Fitting a nanobody to a phage tail assembly chaperone-like domain

How do you grip a surface rich in alanine, threonine and proline? Such compact side chains offer little to hook onto, and at this site they share a helix and a neighboring loop with both polar and larger nonpolar residues. The target was a phage tail assembly chaperone-like domain-containing protein from Azospirillum, and the binder was a 121-residue nanobody.

The target sequence, possibly one domain of the protein: MRIKITGDWGSIKAEVARRLAETDRYMQPDFPLTEACRQALTAYRQALRDLNHTFTSPAEVVFPPQPTIEKVKA

The starting nanobody: ELQLVESGGGLVQAGGSLTVSCAASGFDIKYFAMGWSRQAPGKERELVAGINLMGKTKYADTVKGRFTISRDNAKNTLYLQMNSLKPEDTAMYYCARSVGGFGFPGPNTFWGQGTQVTVSG

A model of the two together, with the target as the first chain:
């Protein structure tokens, strides 16, 4: 089931901010992400920043899938 | 290791249809923008179709209404369905992954080796 956040740009911007904040710690340079996961998180966060450019109305917005965090083995 | 392997190219008559496929390994295509570009002899590589990680698509004007990009995330495979083919569609077709945009050519674009599509009149 696809979760759709509808309504207005204010609600969408709030959800974008929440998802960016949730992933901030993984973007720290010393967080031990696999390279594949780092690239996927970079793409995810860029897609979040571009949502209002990608969609012309809030009713059409589909959020990008959040990557599963994958760490390099210790 | 990252890999994109195109397949499904071949010779087809004008007006015909063909599906090309791109199997990805080393990453999950659902987290990236993916695209198809083509290069005809003596011409520069041009974008044909792209799909971003939210599922939104873009097409070159020359293929709108005739080509459909899609992905199967479970099979980690990108597709291009080509209908109403014309001789000018003859080209090497390349699968691409990009971090942003719609699989457009760029400095961080990762390319496959291509599959040849030849449309005879």
């Amino acid at each position: 089931m696809r979760i759709k956040i509808t309504g207005d740009w204010g609600s969408i911007k709030a959800e974008v901010a929440r998802r960016l904040a949730e992933t901030d710690r993984y973007m720290q340079p010393d967080f031990p992400l696999t390279e594949a996961c780092r690239q996927a998180l970079t793409a995810y966060r860029q897609a979040l920043r571009d949502l209002n450019h990608t969609f012309t109305s809030p009713a059409e917005v589909v959020f990008p899938p959040q990557p599963t965090i994958e760490k390099v083995k210790a | 290791e990252l890999q994109l392997v195109e397949s499904g190219g071949g010779l087809v008559q004008a007006g015909g249809s063909l599906t090309v496929s791109c199997a990805a390994s080393g990453f999950d295509i659902k987290y990236f923008a993916m695209g198809w570009s083509r290069q005809a002899p003596g011409k520069e590589r041009e974008l044909v179709a792209g799909i971003n990680l939210m599922g939104k698509t873009k097409y070159a004007d020359t293929v709108k209404g005739r080509f459909t990009i899609s992905r199967d995330n479970a099979k980690n495979t990108l597709y291009l369905q080509m209908n109403s083919l014309k001789p000018e569609d003859t080209a090497m077709y390349y699968c691409a992954r990009s971090v942003g945009g719609f699989g457009f050519p760029g400095p961080n674009t990762f390319w496959g080796q291509g599959t040849q599509v030849t449309v005879s009149g």

All structures and binding effects here were computed, and none was measured. Each design added one mutation to the baseline, meaning the best design so far.

Y31W, in the binder's first recognition loop (CDR1), was predicted to strongly disfavor complex formation relative to the start. Tyr31 had rested against target Ala40, Pro65 and Pro67, bridging helix and loop. With tryptophan, no reliable binding pose emerged. Aromatic rings often stack well on proline, but the larger ring may not have fitted.

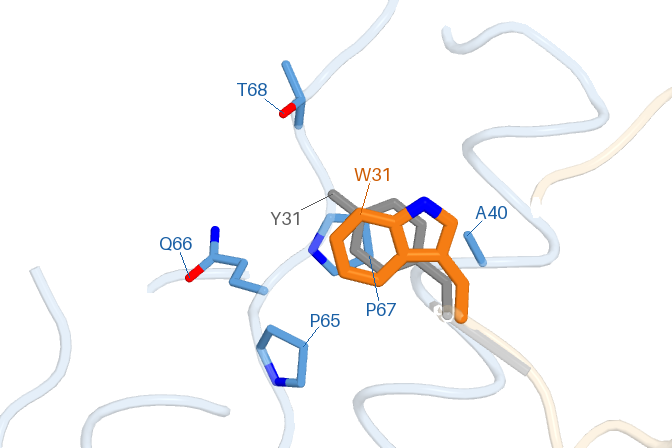
Y31W with target Ala40, Pro65 and Pro67, showing the old side chain in gray, the new one in orange and target residues in blue. The close-ups each come from a single predicted structure, whose polar contacts are dashed; a bond that most other predictions lack is treated as absent in the text.

Given Y31A, the design was expected to fall far short of the baseline. Alanine removed the ring that had reached the target's prolines, and the complex could not be modelled with confidence. A methyl group probably could not span the same gap.

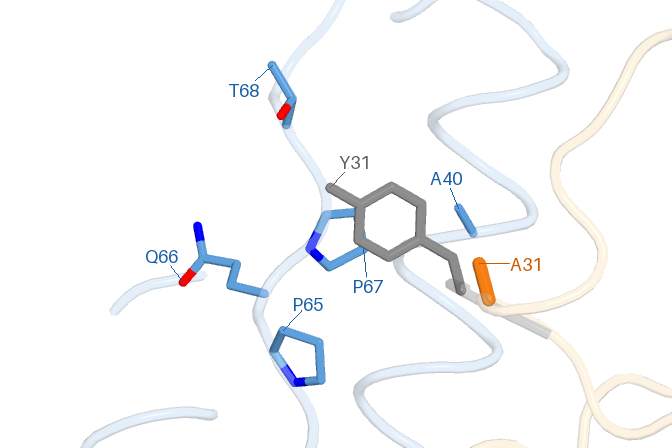
Y31A beside target Ala40, Pro65 and Pro67.

With Y31V, predicted binding was compromised. The pose was again uncertain, so contacts could not explain why the loss was milder than with alanine. Nonpolar character alone seemed a poor substitute for tyrosine.

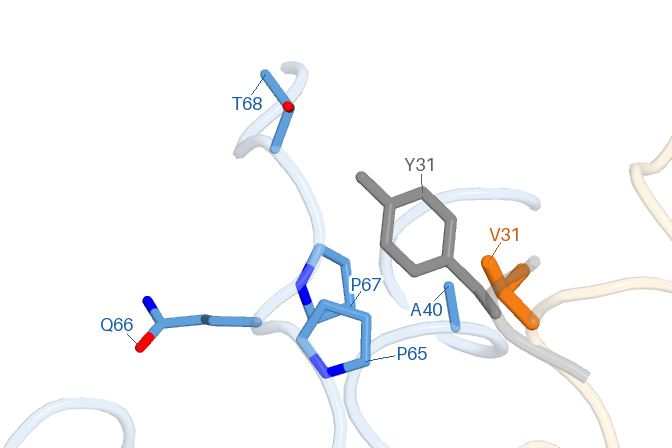
Y31V with target Ala40 and Pro65 through Thr68.

V99L, in CDR3, brought a predicted affinity gain. Val99 had touched target Thr42 and Ala43, whereas leucine touched only Ala43. The longer side chain may have sat more comfortably against the helix, though the contacts alone did not explain the gain. Leu99 joined the baseline.

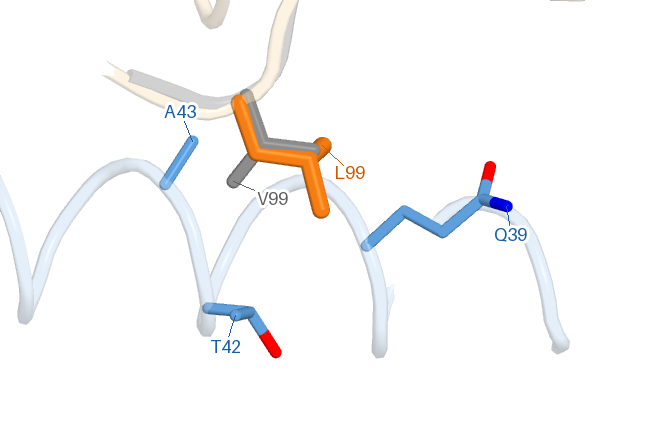
V99L beside target Gln39, Thr42 and Ala43.

For K56P, in CDR2, the computed verdict was favorable. Lys56 had leaned on target Thr54 and hydrogen-bonded to its backbone. Proline gave up that bond but met both Thr54 and Phe55, while the binder's Met54 gained contact with target Leu51. Compact nonpolar packing apparently outweighed a hydrogen bond from a flexible side chain, and Pro56 was carried forward.

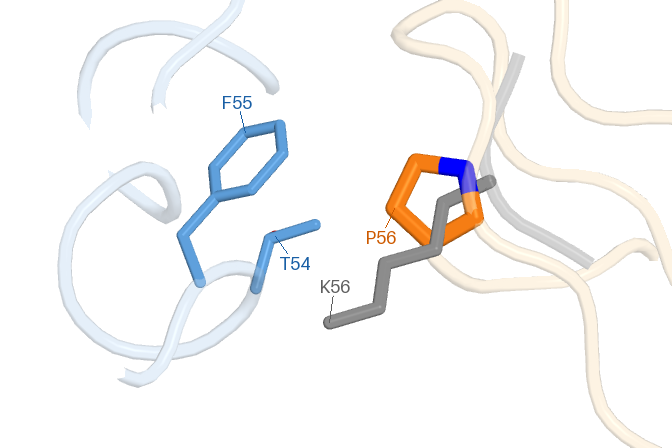
K56P with target Thr54 and Phe55.

The F32L design, altered in CDR1, had much lower predicted affinity than the baseline. Phe32 had covered target Gln39, Ala40 and Ala43, which leucine only grazed. The binder's Leu99 also shifted from Ala43 to Gln39. Alanines leave a helix face fairly flat, which likely suited a broad ring better than a branched chain.

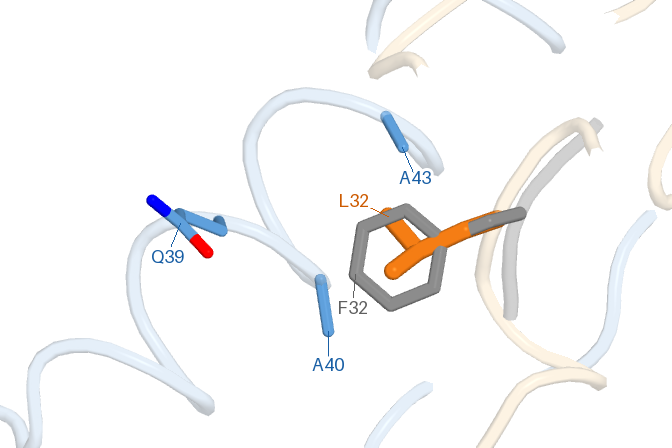
F32L beside target Gln39, Ala40 and Ala43.

Y31P appeared in the models to weigh heavily against complex formation. The tyrosine ring that had met target Ala40, Pro65 and Pro67 was gone, and no dependable pose remained. Proline may also have bent CDR1 unfavorably.

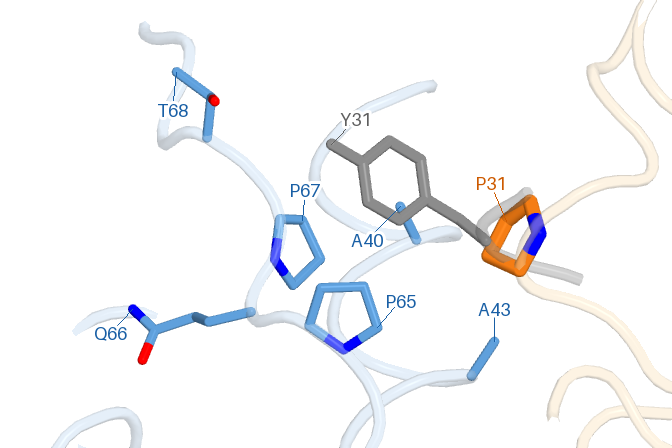
Y31P with target Ala40, Ala43, Pro65 and Pro67.

With P56F, the design was expected to trail the baseline by a wide margin. Phenylalanine kept proline's contact with target Phe55 but traded Thr54 for Val62. The binder's Met54 likewise picked up Val62 and lost target Leu51 and Thr54. The bulky ring seemed to draw CDR2 away from the helix and toward the loop.

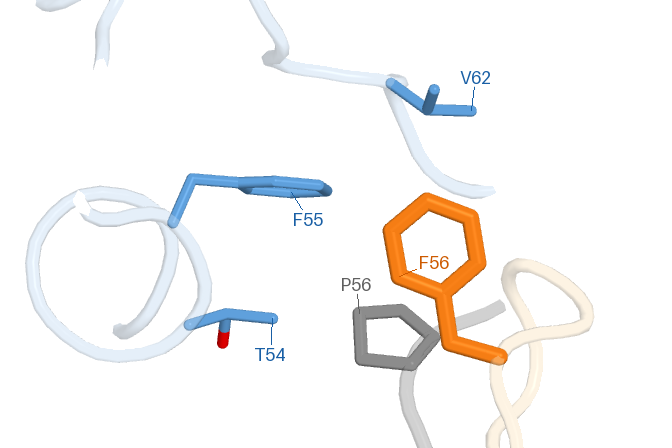
P56F beside target Thr54, Phe55 and Val62.

Making A33P, in CDR1, improved predicted binding. Ala33 had made no consistent target contact, and proline only brushed target Ala43, while the binder's Leu99 moved from Ala43 to Thr42. So little direct contact suggested an indirect benefit, perhaps from proline's restricted backbone steadying the loop that carried Tyr31 and Phe32. This design became the baseline.

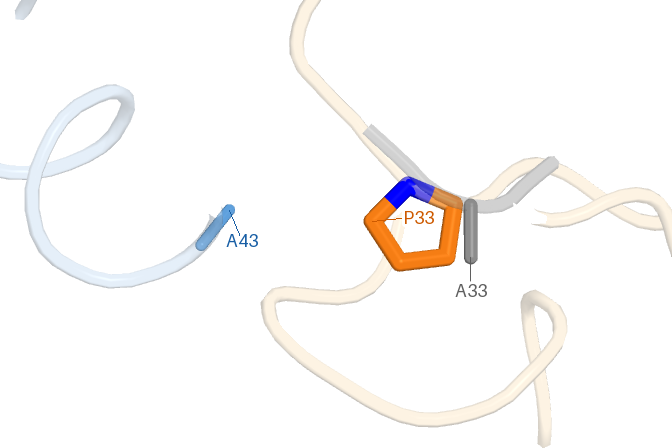
A33P with target Ala43.

P33L registered as making little difference to predicted affinity. Leucine lost proline's light touch on target Ala43, so that contact seemed dispensable. It also lacked proline's rigidity, so stiffness could not be the whole story, and either side chain may have supported the loop by filling space. Pro33 stayed.

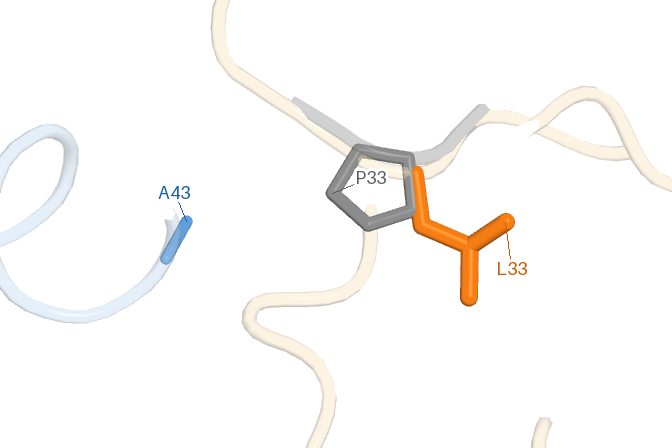
P33L with target Ala43.

On R97S, in CDR3, the computed call was strongly unfavorable. Arg97 had hydrogen-bonded to target Gln39, and with serine the binder could not be placed reliably. Serine can form hydrogen bonds too, but was probably too short to reach this partner.

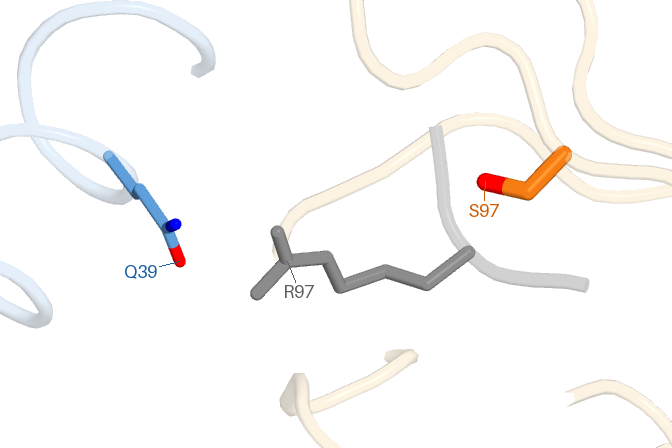
R97S with target Gln39.

The G101N design, also altered in CDR3, had predicted affinity similar to the baseline's. Gly101 had skimmed target Asp50, whereas asparagine pressed against it and hydrogen-bonded to target Thr54. The binder's Leu99 regained Ala43 and its Phe102 reached Thr54, but its Met54 lost Leu51. The gains and losses may have cancelled, especially as polar groups must shed water to pair up. Gly101 was retained.

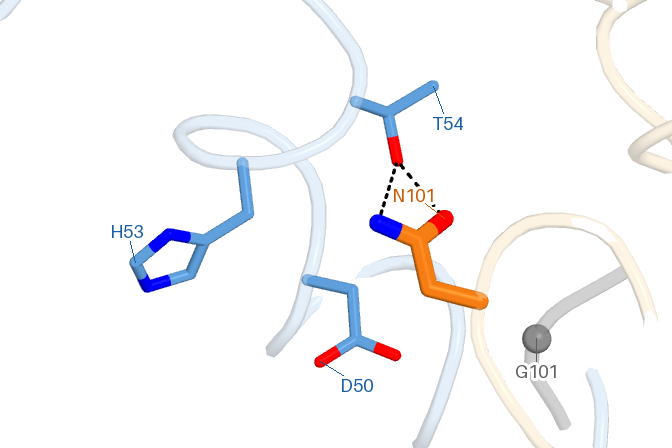
G101N beside target Asp50, His53 and Thr54.

Relative to the baseline, Y31T was predicted to hinder complex formation severely. In place of tyrosine's contacts with target Ala40, Pro65 and Pro67, threonine managed only a glancing one with Ala43. A hydroxyl group without the ring's reach was apparently not enough.

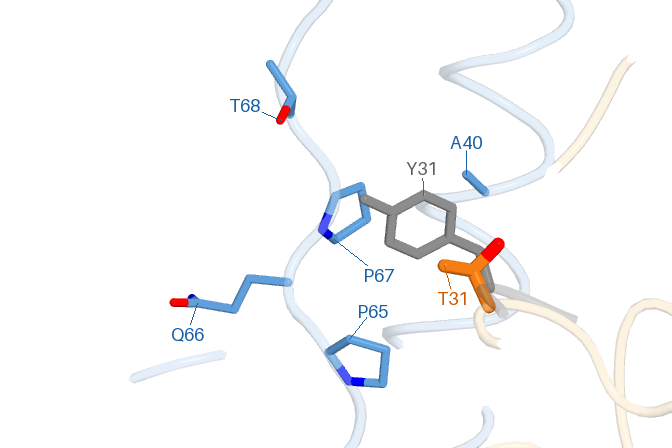
Y31T with target Ala40, Pro65 and Pro67.

Given R97L, binding was expected to be far weaker than the baseline's. Leucine's side chain could not reproduce the hydrogen bond to target Gln39, and no trustworthy pose was found. Together with serine, this suggested that the position needed both length and a polar tip.

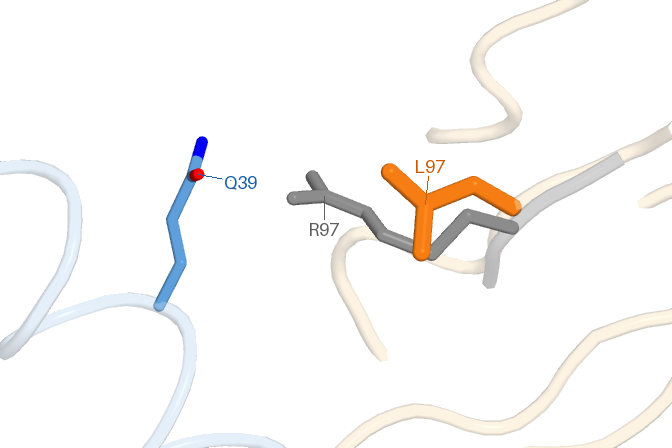
R97L laid onto the earlier design's pose, with target Gln39.

With M54W, in CDR2, predicted binding was badly compromised. The binder's Met54 had nestled among target Ala47, Leu51, Thr54, Phe55 and Pro64. Tryptophan kept these, added Val62, Phe63 and Pro65, and hydrogen-bonded to the Val62 backbone. However, binder Tyr31 lost target Pro65, and binder Leu53 lost target Ala47 and Pro64. The large ring seemed to win its contacts by propping other residues off the surface.

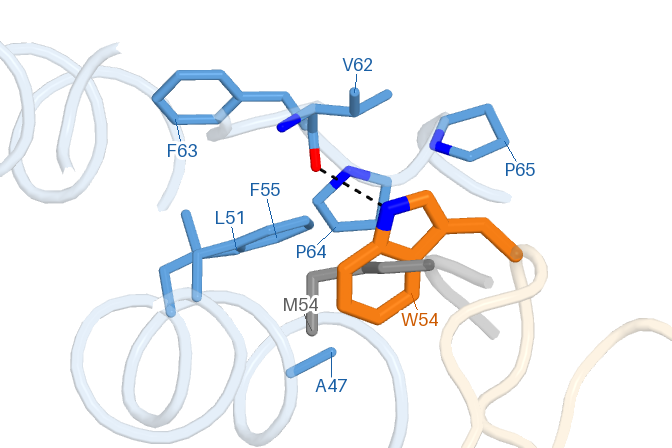
M54W among target Ala47, Leu51, Phe55 and Val62 through Pro65.

M54K came with a large predicted affinity loss. The model gave no convincing pose to compare with methionine's. Lysine is similarly long and flexible, but its charge was probably costly to bury beside target Leu51, Phe55 and Pro64.

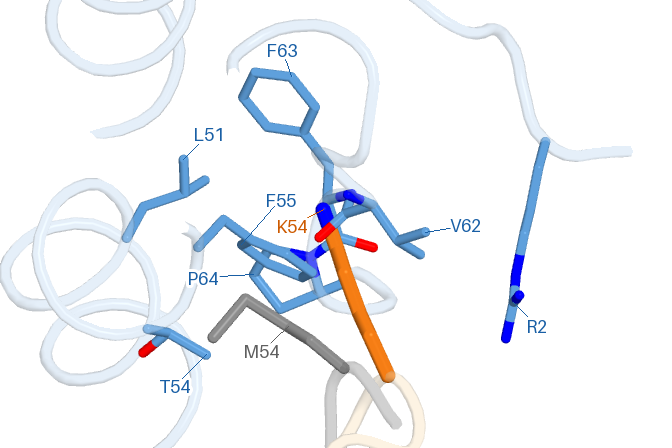
M54K laid onto the earlier design's pose, with target Leu51, Thr54, Phe55 and Pro64.

For P33G, the prediction was unfavorable. Glycine lost the faint contact with target Ala43, but leucine had lost it without penalty. More plausibly, glycine's flexibility and lack of a side chain left CDR1 less well supported.

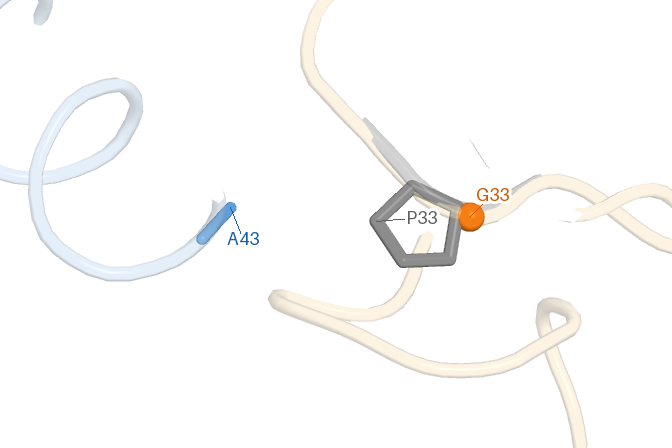
P33G with target Ala43.

The best design overall combined V99L, K56P and A33P. It was predicted to bind far better than the start, and its interface was modelled with confidence.

Its sequence: ELQLVESGGGLVQAGGSLTVSCAASGFDIKYFPMGWSRQAPGKERELVAGINLMGPTKYADTVKGRFTISRDNAKNTLYLQMNSLKPEDTAMYYCARSLGGFGFPGPNTFWGQGTQVTVSG

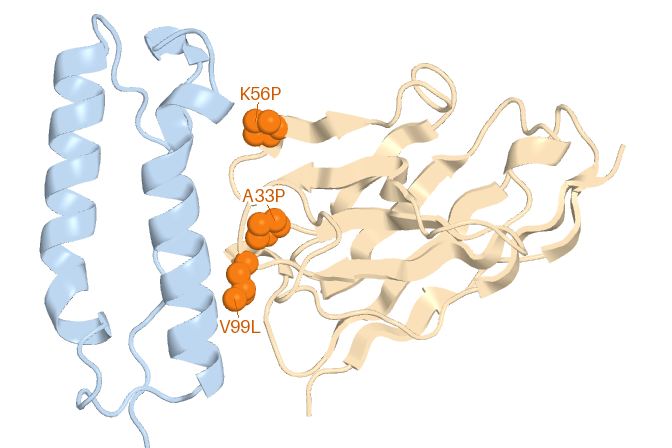
The final complex, with the target in pale blue, the binder in pale orange and the side chains that differ from the start as orange spheres.

For this target, the predictions favored closely sized, mostly nonpolar side chains with a polar anchor. In the binder's CDR1, that meant Tyr31 spanning target Ala40 and the loop prolines, and Phe32 covering the helix around Ala40 and Ala43. In CDR2, it meant Leu53 against target Ala47 and Pro64, a flexible, uncharged Met54 between helix and loop, and a compact Pro56 against target Thr54 and Phe55. In CDR3, the long Arg97 supplied the hydrogen bond to target Gln39, and leucine was preferred to valine at position 99. At binder position 33, proline or leucine seemed to serve a supporting role.

The predictions argued against replacing the binder's Tyr31, Phe32 or Arg97, placing glycine at 33 or lysine at 54, and forcing large aromatic rings into 54 or 56. They gave no reward for extra contacts that came at the expense of packing elsewhere in the interface.